The target is a winged helix-turn-helix transcriptional regulator from Chloroflexota.

Target sequence: MDEPDGLRKRGTCCAPDCDERVYQGLDEAAQLFKALAGETRLAIVRQLLEREEMCACEFVACCRVAQPTVSHHLKVLREAGLVRTERRGQWIYYRLARERLVELSRWLP

Starting minibinder: DERKRRLERAKSLLEKAMAESFVNYLLLKVKLKKLEEERRKGSGSEEERRRIEEEIRRLKAWAKIYKSDFRALEERMREIEKLLKQ

The predicted pose of the binder on its target:
């Protein structure tokens, strides 16, 4: 399957006469899109969709980024609420907050 | 209750499918943005510009397909959510 890849810049648009419902959750949606506006973070998210959970070291193998860079991106995603952590012994596992992505996707026209 | 468990499993699978479609759409938009910037520069040979324009057209067509697929998944999710309320 020859599926193209690509990402539109986070495209929120708020016309001056939007009803009040458009403003509800707009700041949160903007922050979520900002966290996703990067190929590396989108690659991390895609890996979590495929694997359901991963520790940080697994991202190094899968995403072509060094460990400190992965940790930074995971922090950005976690602070945005897009990933959650669970400690299992000495390992920290990351999971995708899939419901947040589904919720965000509803902002697309 | 077996019916409820089946519906919850279906909901989970749909959430995964919707998230996958959305992420693929976002990745596609990133590449489209890069190609549109390259087009704006106007550098390169005539053949390179033609290749860029063709790729932009192809990616825009794929974006419509992803959007349509996502809407179909969204409709299925609403149906399942309705059944779970019964």
């Amino acid at each position: 399957m020859d599926e193209p890849d690509g990402l539109r810049k986070r495209g929120t648009c708020c016309a001056p006469d939007c009803d009040e419902r458009v403003y509800q959750g707009l700041d949160e949606a903007a922050q979520l899109f900002k966290a996703l506006a990067g190929e590396t973070r989108l690659a991390i998210v895609r890996q979590l969709l495929e694997r359901e959970e991963m520790c940080a070291c697994e991202f190094v193998a899968c995403c072509r980024v060094a460990q400190p860079t992965v940790s930074h991106h995971l922090k950005v995603l976690r602070e945005a609420g897009l990933v959650r952590t669970e400690r299992r012994g000495q390992w920290i596992y990351y999971r995708l907050a899939r419901e947040r992505l589904v919720e965000l996707s509803r902002w697309l026209p | 209750d077996e019916r409820k468990r089946r519906l919850e499993r279906a909901k989970s699978l749909l959430e995964k499918a919707m998230a996958e479609s959305f992420v693929n759409y976002l990745l596609l938009k990133v590449k489209l943005k890069k190609l549109e910037e390259e087009r704006r520069k106007g550098s390169g040979s005539e053949e390179e510009r033609r290749r860029i324009e063709e790729e932009i057209r192809r990616l825009k067509a794929w974006a419509k397909i992803y959007k349509s697929d996502f809407r179909a998944l969204e409709e299925r999710m609403r149906e399942i959510e309705k059944l779970l309320k019964q």

Every structure and outcome here is a computed prediction, not a laboratory measurement.

## Asn24 and Leu27

Does changing the binder's asparagine 24 to aspartate and leucine 27 to tyrosine improve or spoil binding? It is predicted to spoil it, so the starting design remains the baseline. On the binder's first helix, Leu27 rests against target Leu42 and Arg46, while Asn24 only grazes that arginine. The variant cannot be placed reliably. Tyrosine may be too bulky here, but either replacement could be responsible.

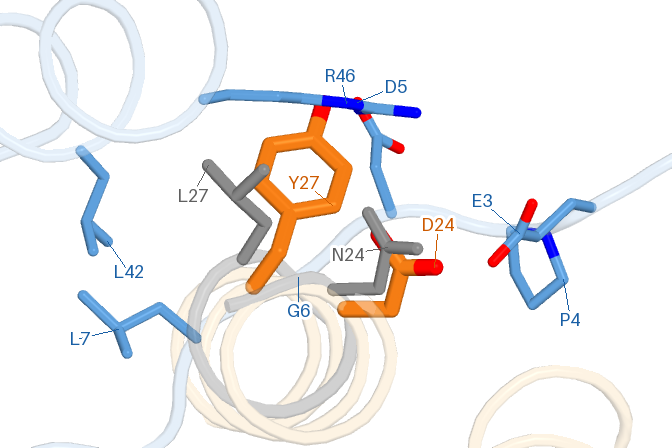
Leucine 27 to tyrosine and asparagine 24 to aspartate, overlaid on the earlier pose near target Leu42 and Arg46, with old side chains gray, new ones orange and target residues blue. The close-ups each come from a single predicted structure, whose polar contacts are dashed; the text goes by what most predictions agree on, which may be fewer bonds.

## Arg5

Would arginine 5 to glutamate make the binder better? Probably not; predicted binding looks unchanged, and the baseline stays. Neither side chain makes lasting contact with the target from this spot early in the first helix, which may be why the charge reversal is tolerated.

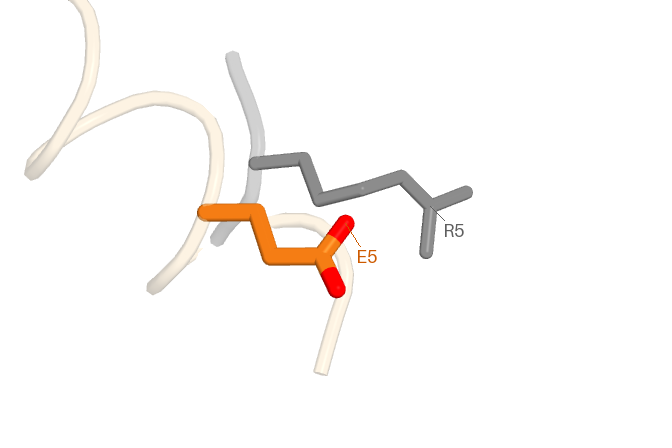
Arginine 5 to glutamate, with no target residue close enough to draw.

## Leu27

True or false: leucine 27 to histidine strengthens binding? False; predicted binding weakens. Leucine offers a nonpolar surface to target Leu42 and Arg46, and with histidine no dependable bound arrangement emerges. A polar ring probably suits this patch less well.

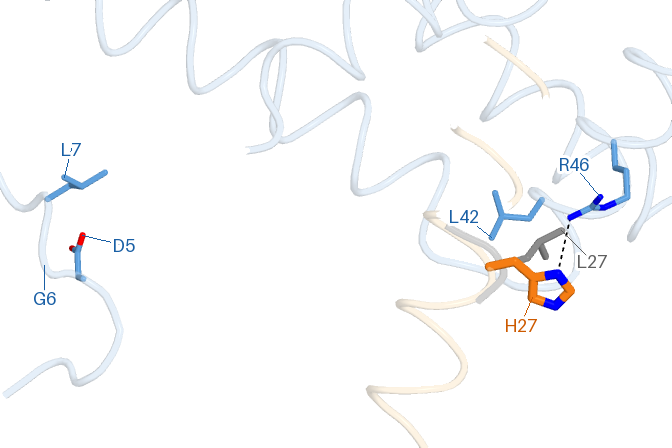
Leucine 27 to histidine, beside target Leu42 and Arg46.

## Leu26 and Leu28

Do leucine 26 to tyrosine and leucine 28 to isoleucine help or harm binding? The prediction is that they harm it. Binder Leu26 nestles against target Leu36 and Leu42, whereas Leu28 has no consistent partner. The variant's placement is uncertain, but a large ring with a hydroxyl could crowd those target leucines. Isoleucine, less suited to helices, may also contribute.

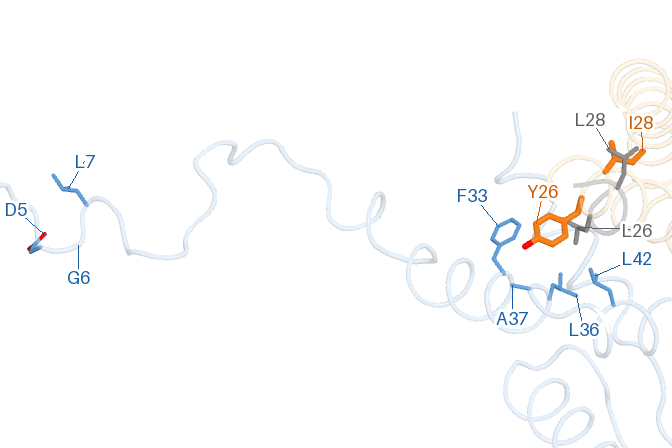
Leucine 26 to tyrosine and leucine 28 to isoleucine, with target Phe33, Leu36 and Leu42.

## Tyr25

Would tyrosine 25 to leucine improve the binder? Probably not; the modelled result is worse. Tyr25, on the binder's first helix, lies against target Leu108, and the leucine variant finds no clear position on the target. This suggests that the ring's breadth or reach matters beyond simple hydrophobicity.

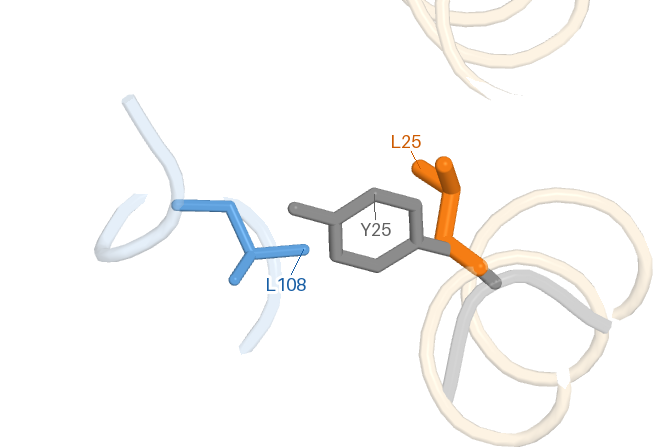
Tyrosine 25 to leucine, next to target Leu108.

## Phe22 and Lys31

True or false: phenylalanine 22 to asparagine with lysine 31 to asparagine tightens binding? False; computed binding gets weaker. Binder Phe22 sits among target Phe33, Leu101, Leu104, Ser105 and Leu108, while Lys31 makes no stable contact. The new contacts are unresolved. Losing a large ring from this mostly hydrophobic pocket is the likelier cause, though the replacements are not tested separately.

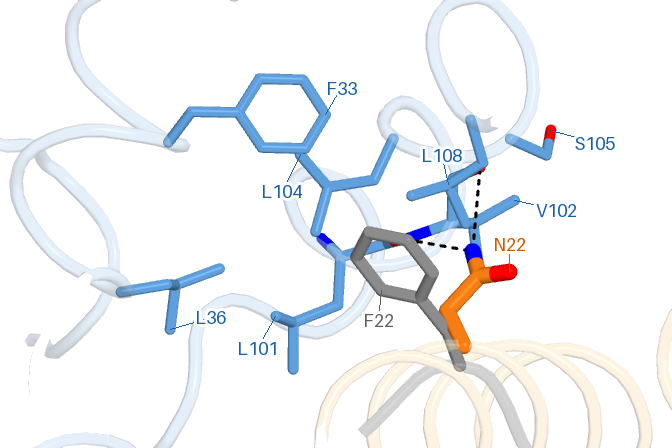
Phenylalanine 22 to asparagine, among target Phe33, Leu101, Leu104 and Leu108.

## Leu26 and Tyr66

Do leucine 26 to valine and tyrosine 66 to phenylalanine improve or spoil binding? They tend to spoil predicted binding, and leave the binder's position in doubt. Valine is shorter than leucine and may fail to reach target Leu36 and Leu42. Tyr66, on the binder's second helix, has no regular target contact, but its replacement could matter indirectly.

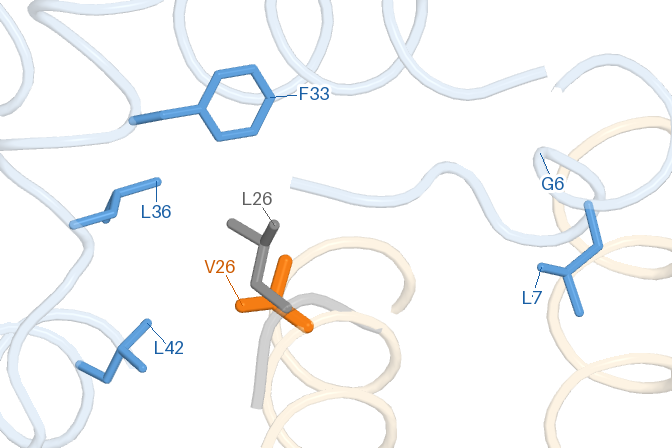
Leucine 26 to valine, near target Phe33, Leu36 and Leu42.

## Glu20 and Phe22

Would glutamate 20 to isoleucine and phenylalanine 22 to valine make a better binder? Probably not; the prediction worsens, and the starting design is still the baseline. There, binder Glu20 leans on target Leu49 and Phe22 occupies the pocket around target Phe33. Valine is hydrophobic but perhaps too small for that space. With paired replacements and no trustworthy complex, this remains an inference.

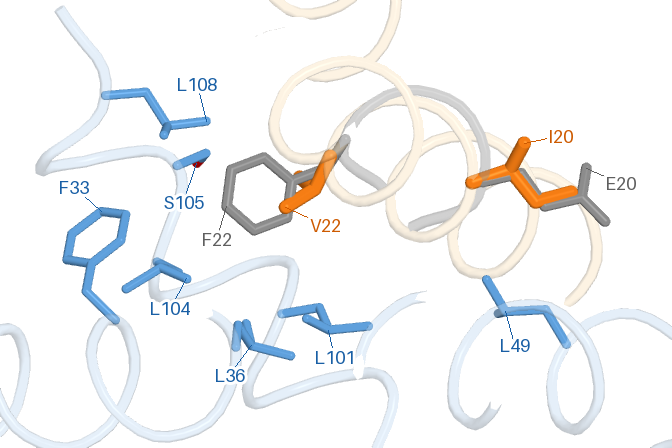
Phenylalanine 22 to valine and glutamate 20 to isoleucine, with target Phe33, Leu49 and Leu101.

## Glu74

True or false: glutamate 74 to aspartate strengthens binding? True; predicted binding improves greatly, and this variant becomes the baseline. On the binder's second helix, Glu74 forms a salt bridge with target Arg106. Aspartate, one carbon shorter, keeps the bridge and also packs against the arginine. Binder Phe70 gains contact with target Leu108, suggesting a snugger fit, although the positive binder Arg78 now sits near target Arg106.

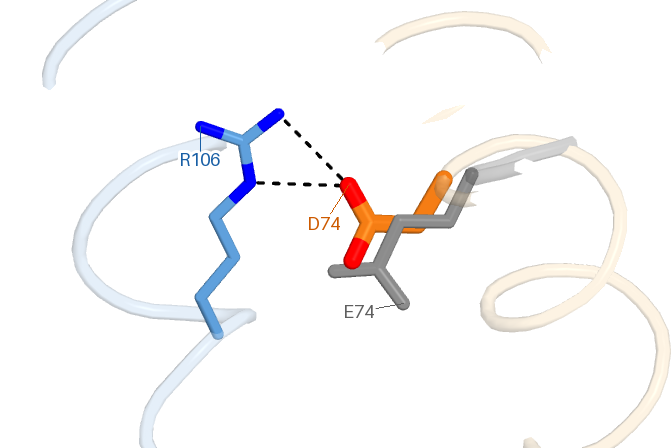
Glutamate 74 to aspartate, beside target Arg106.

## Lys34 and Arg78

Do lysine 34 to tyrosine and arginine 78 to glutamate help or harm binding? They are predicted to harm it severely. Binder Lys34 forms a salt bridge with target Glu39, which tyrosine cannot reproduce. Binder Arg78 presses against target Arg106 despite their like charges. Glutamate might seem a better partner, yet no convincing complex forms. Losing the bridge, the packing or both could explain this.

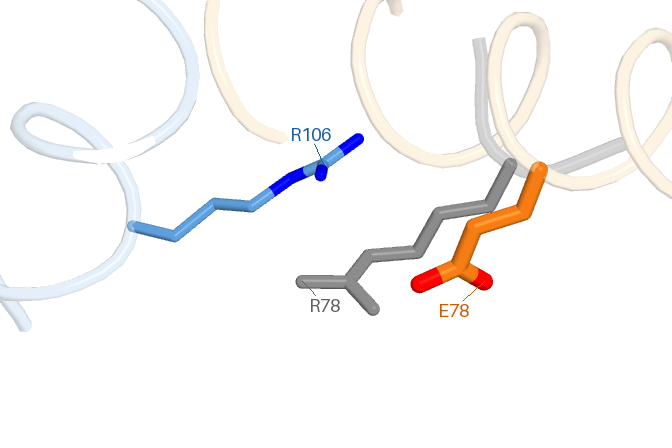
Arginine 78 to glutamate, near target Arg106.

## Arg5 and Val30

Would arginine 5 to glutamate with valine 30 to glutamate make the binder better? Probably, yes; predicted binding improves, and both replacements enter the baseline. Position 5 still has no steady partner. Binder Val30 packs against target Glu39, whereas Glu30 only brushes target Ala37, Gly38, Glu39 and Leu42. Meanwhile, binder Asn24 gains a hydrogen bond to target Arg46. Since Glu5 alone made little difference earlier, Glu30 is the likelier contributor, perhaps through a shift in how the helix sits.

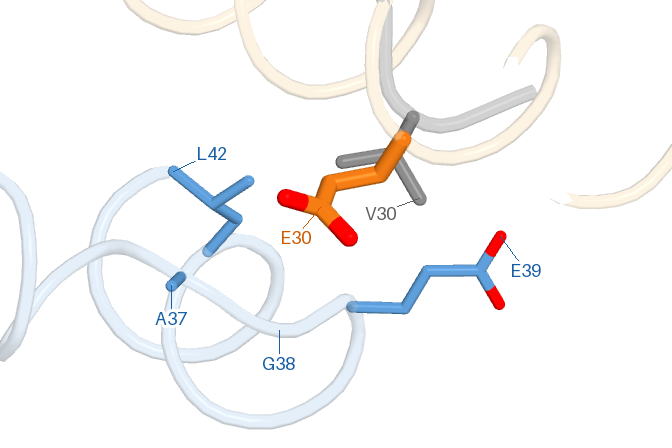
Valine 30 to glutamate, by target Ala37, Gly38, Glu39 and Leu42.

## Leu27 and Met77

True or false: leucine 27 to methionine with methionine 77 to leucine strengthens binding? False; computed binding is essentially unchanged, and the baseline holds. Binder Met27 keeps leucine's contacts with target Leu42 and Arg46. Leu77 skims target Arg106 as methionine does, and also target Val102. A salt bridge from binder Lys16 to target Glu52 disappears without an evident net cost.

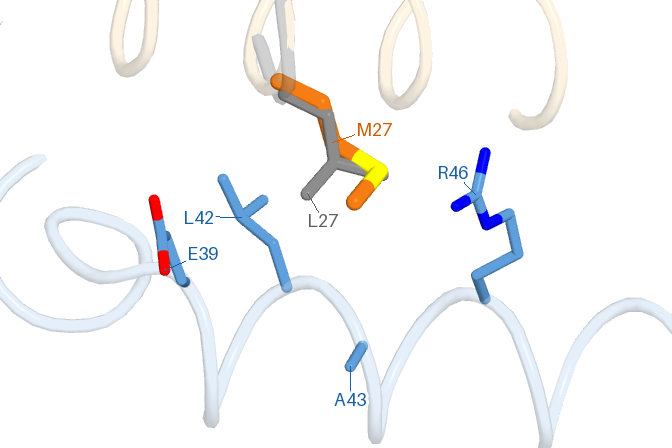
Leucine 27 to methionine, beside target Leu42 and Arg46.

## Arg71

Does arginine 71 to phenylalanine improve or spoil binding? It is expected to spoil it. From the second helix, binder Arg71 hydrogen-bonds to the backbone of target Leu108 and Pro109. Phenylalanine's ring cannot donate those bonds and scarcely reaches the proline. Binder Phe70 also loses contact with target Leu108, so the polar link may help seat this helix.

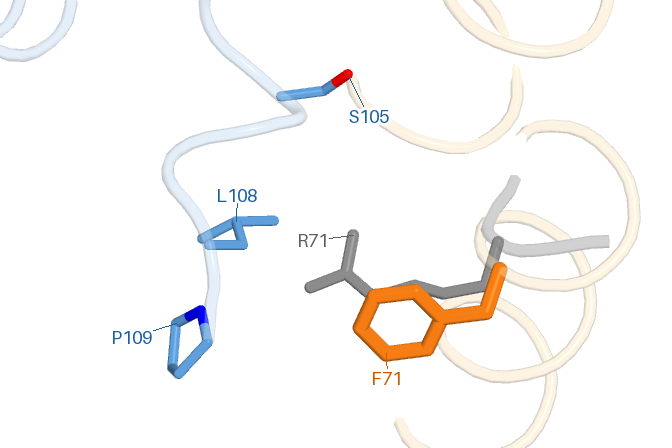
Arginine 71 to phenylalanine, near target Ser105, Leu108 and Pro109.

## Glu81

Would glutamate 81 to arginine improve the binder? Probably not; the prediction is far worse. Binder Glu81 forms a salt bridge with target Arg106, and the replacement puts a like charge there instead. The repulsion seems to unsettle the wider interface: binder Asp74 and Phe70 lose their packing against target Arg106 and Leu108, respectively, and binder Lys16 loses its bridge to target Glu52.

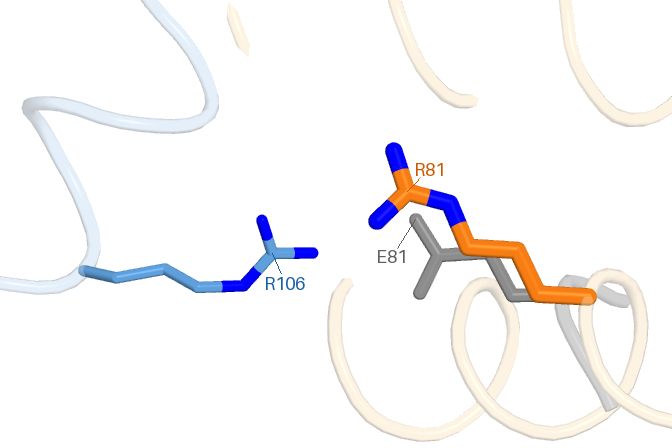
Glutamate 81 to arginine, next to target Arg106.

## Glu30

True or false: glutamate 30 to arginine tightens binding? False; modelled binding weakens, so glutamate stays. In place of glutamate's light touches, arginine hydrogen-bonds to the backbone of target Ala37 and rests on target Gly38. These local gains do not explain the decline, but the lost hydrogen bond between binder Asn24 and target Arg46 might.

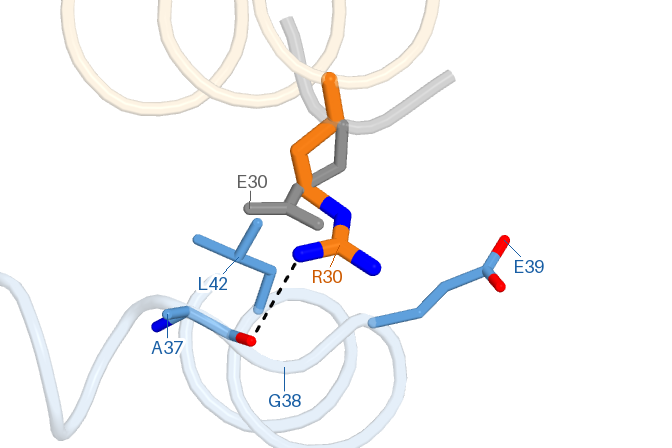
Glutamate 30 to arginine, by target Ala37, Gly38 and Glu39.

## Leu27 and Arg71

Do leucine 27 to methionine and arginine 71 to lysine help or harm binding? They are predicted to help, and both are kept. Binder Met27 preserves the packing against target Leu42 and Arg46. Lys71 retains the hydrogen bond to target Leu108's backbone but drops the one to Pro109. The contacts do not account for the gain, and neither replacement is tested alone.

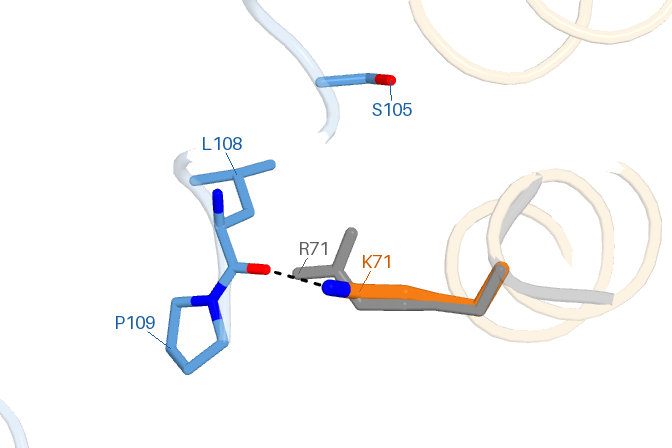
Arginine 71 to lysine, with the old binder overlaid on the new pose near target Leu108 and Pro109.

## What the predictions favor

The best design carries Glu5, Met27, Glu30, Lys71 and Asp74. It has a confidently modelled interface and is predicted to bind far better than the starting design.

Final sequence: DERKERLERAKSLLEKAMAESFVNYLMLKEKLKKLEEERRKGSGSEEERRRIEEEIRRLKAWAKIYKSDFKALDERMREIEKLLKQ

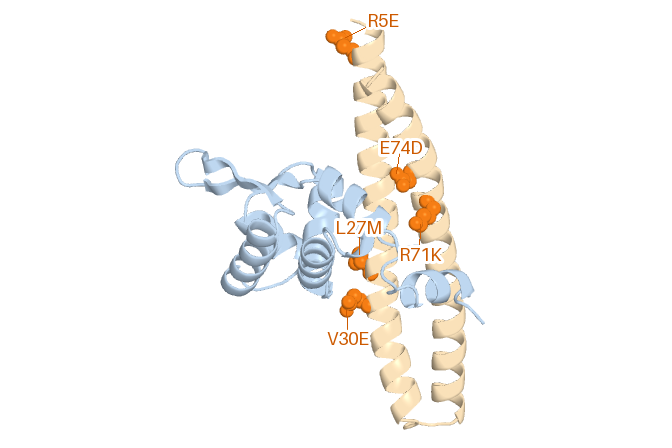
The whole final complex, with the target pale blue, the binder pale orange and side chains that differ from the start as orange spheres.

On the binder's first helix, the predictions favor a largely hydrophobic face: Phe22 in the target's leucine-rich pocket, Tyr25 against target Leu108, Leu26 against target Leu36 and Leu42, and leucine or methionine at 27. Glutamate is preferred at 30, and Lys34 pairs with target Glu39.

On the second helix, they favor acidic side chains around target Arg106, with aspartate at 74 and glutamate at 81, plus a hydrogen-bond donor such as lysine at 71 for the target's terminal backbone.

They argue against leucine at 25, histidine at 27, phenylalanine at 71, and arginine at 30 or especially 81. Paired replacements also suggest avoiding a smaller side chain at 22, tyrosine or valine at 26, tyrosine at 27, and giving up binder Lys34 and Arg78 together.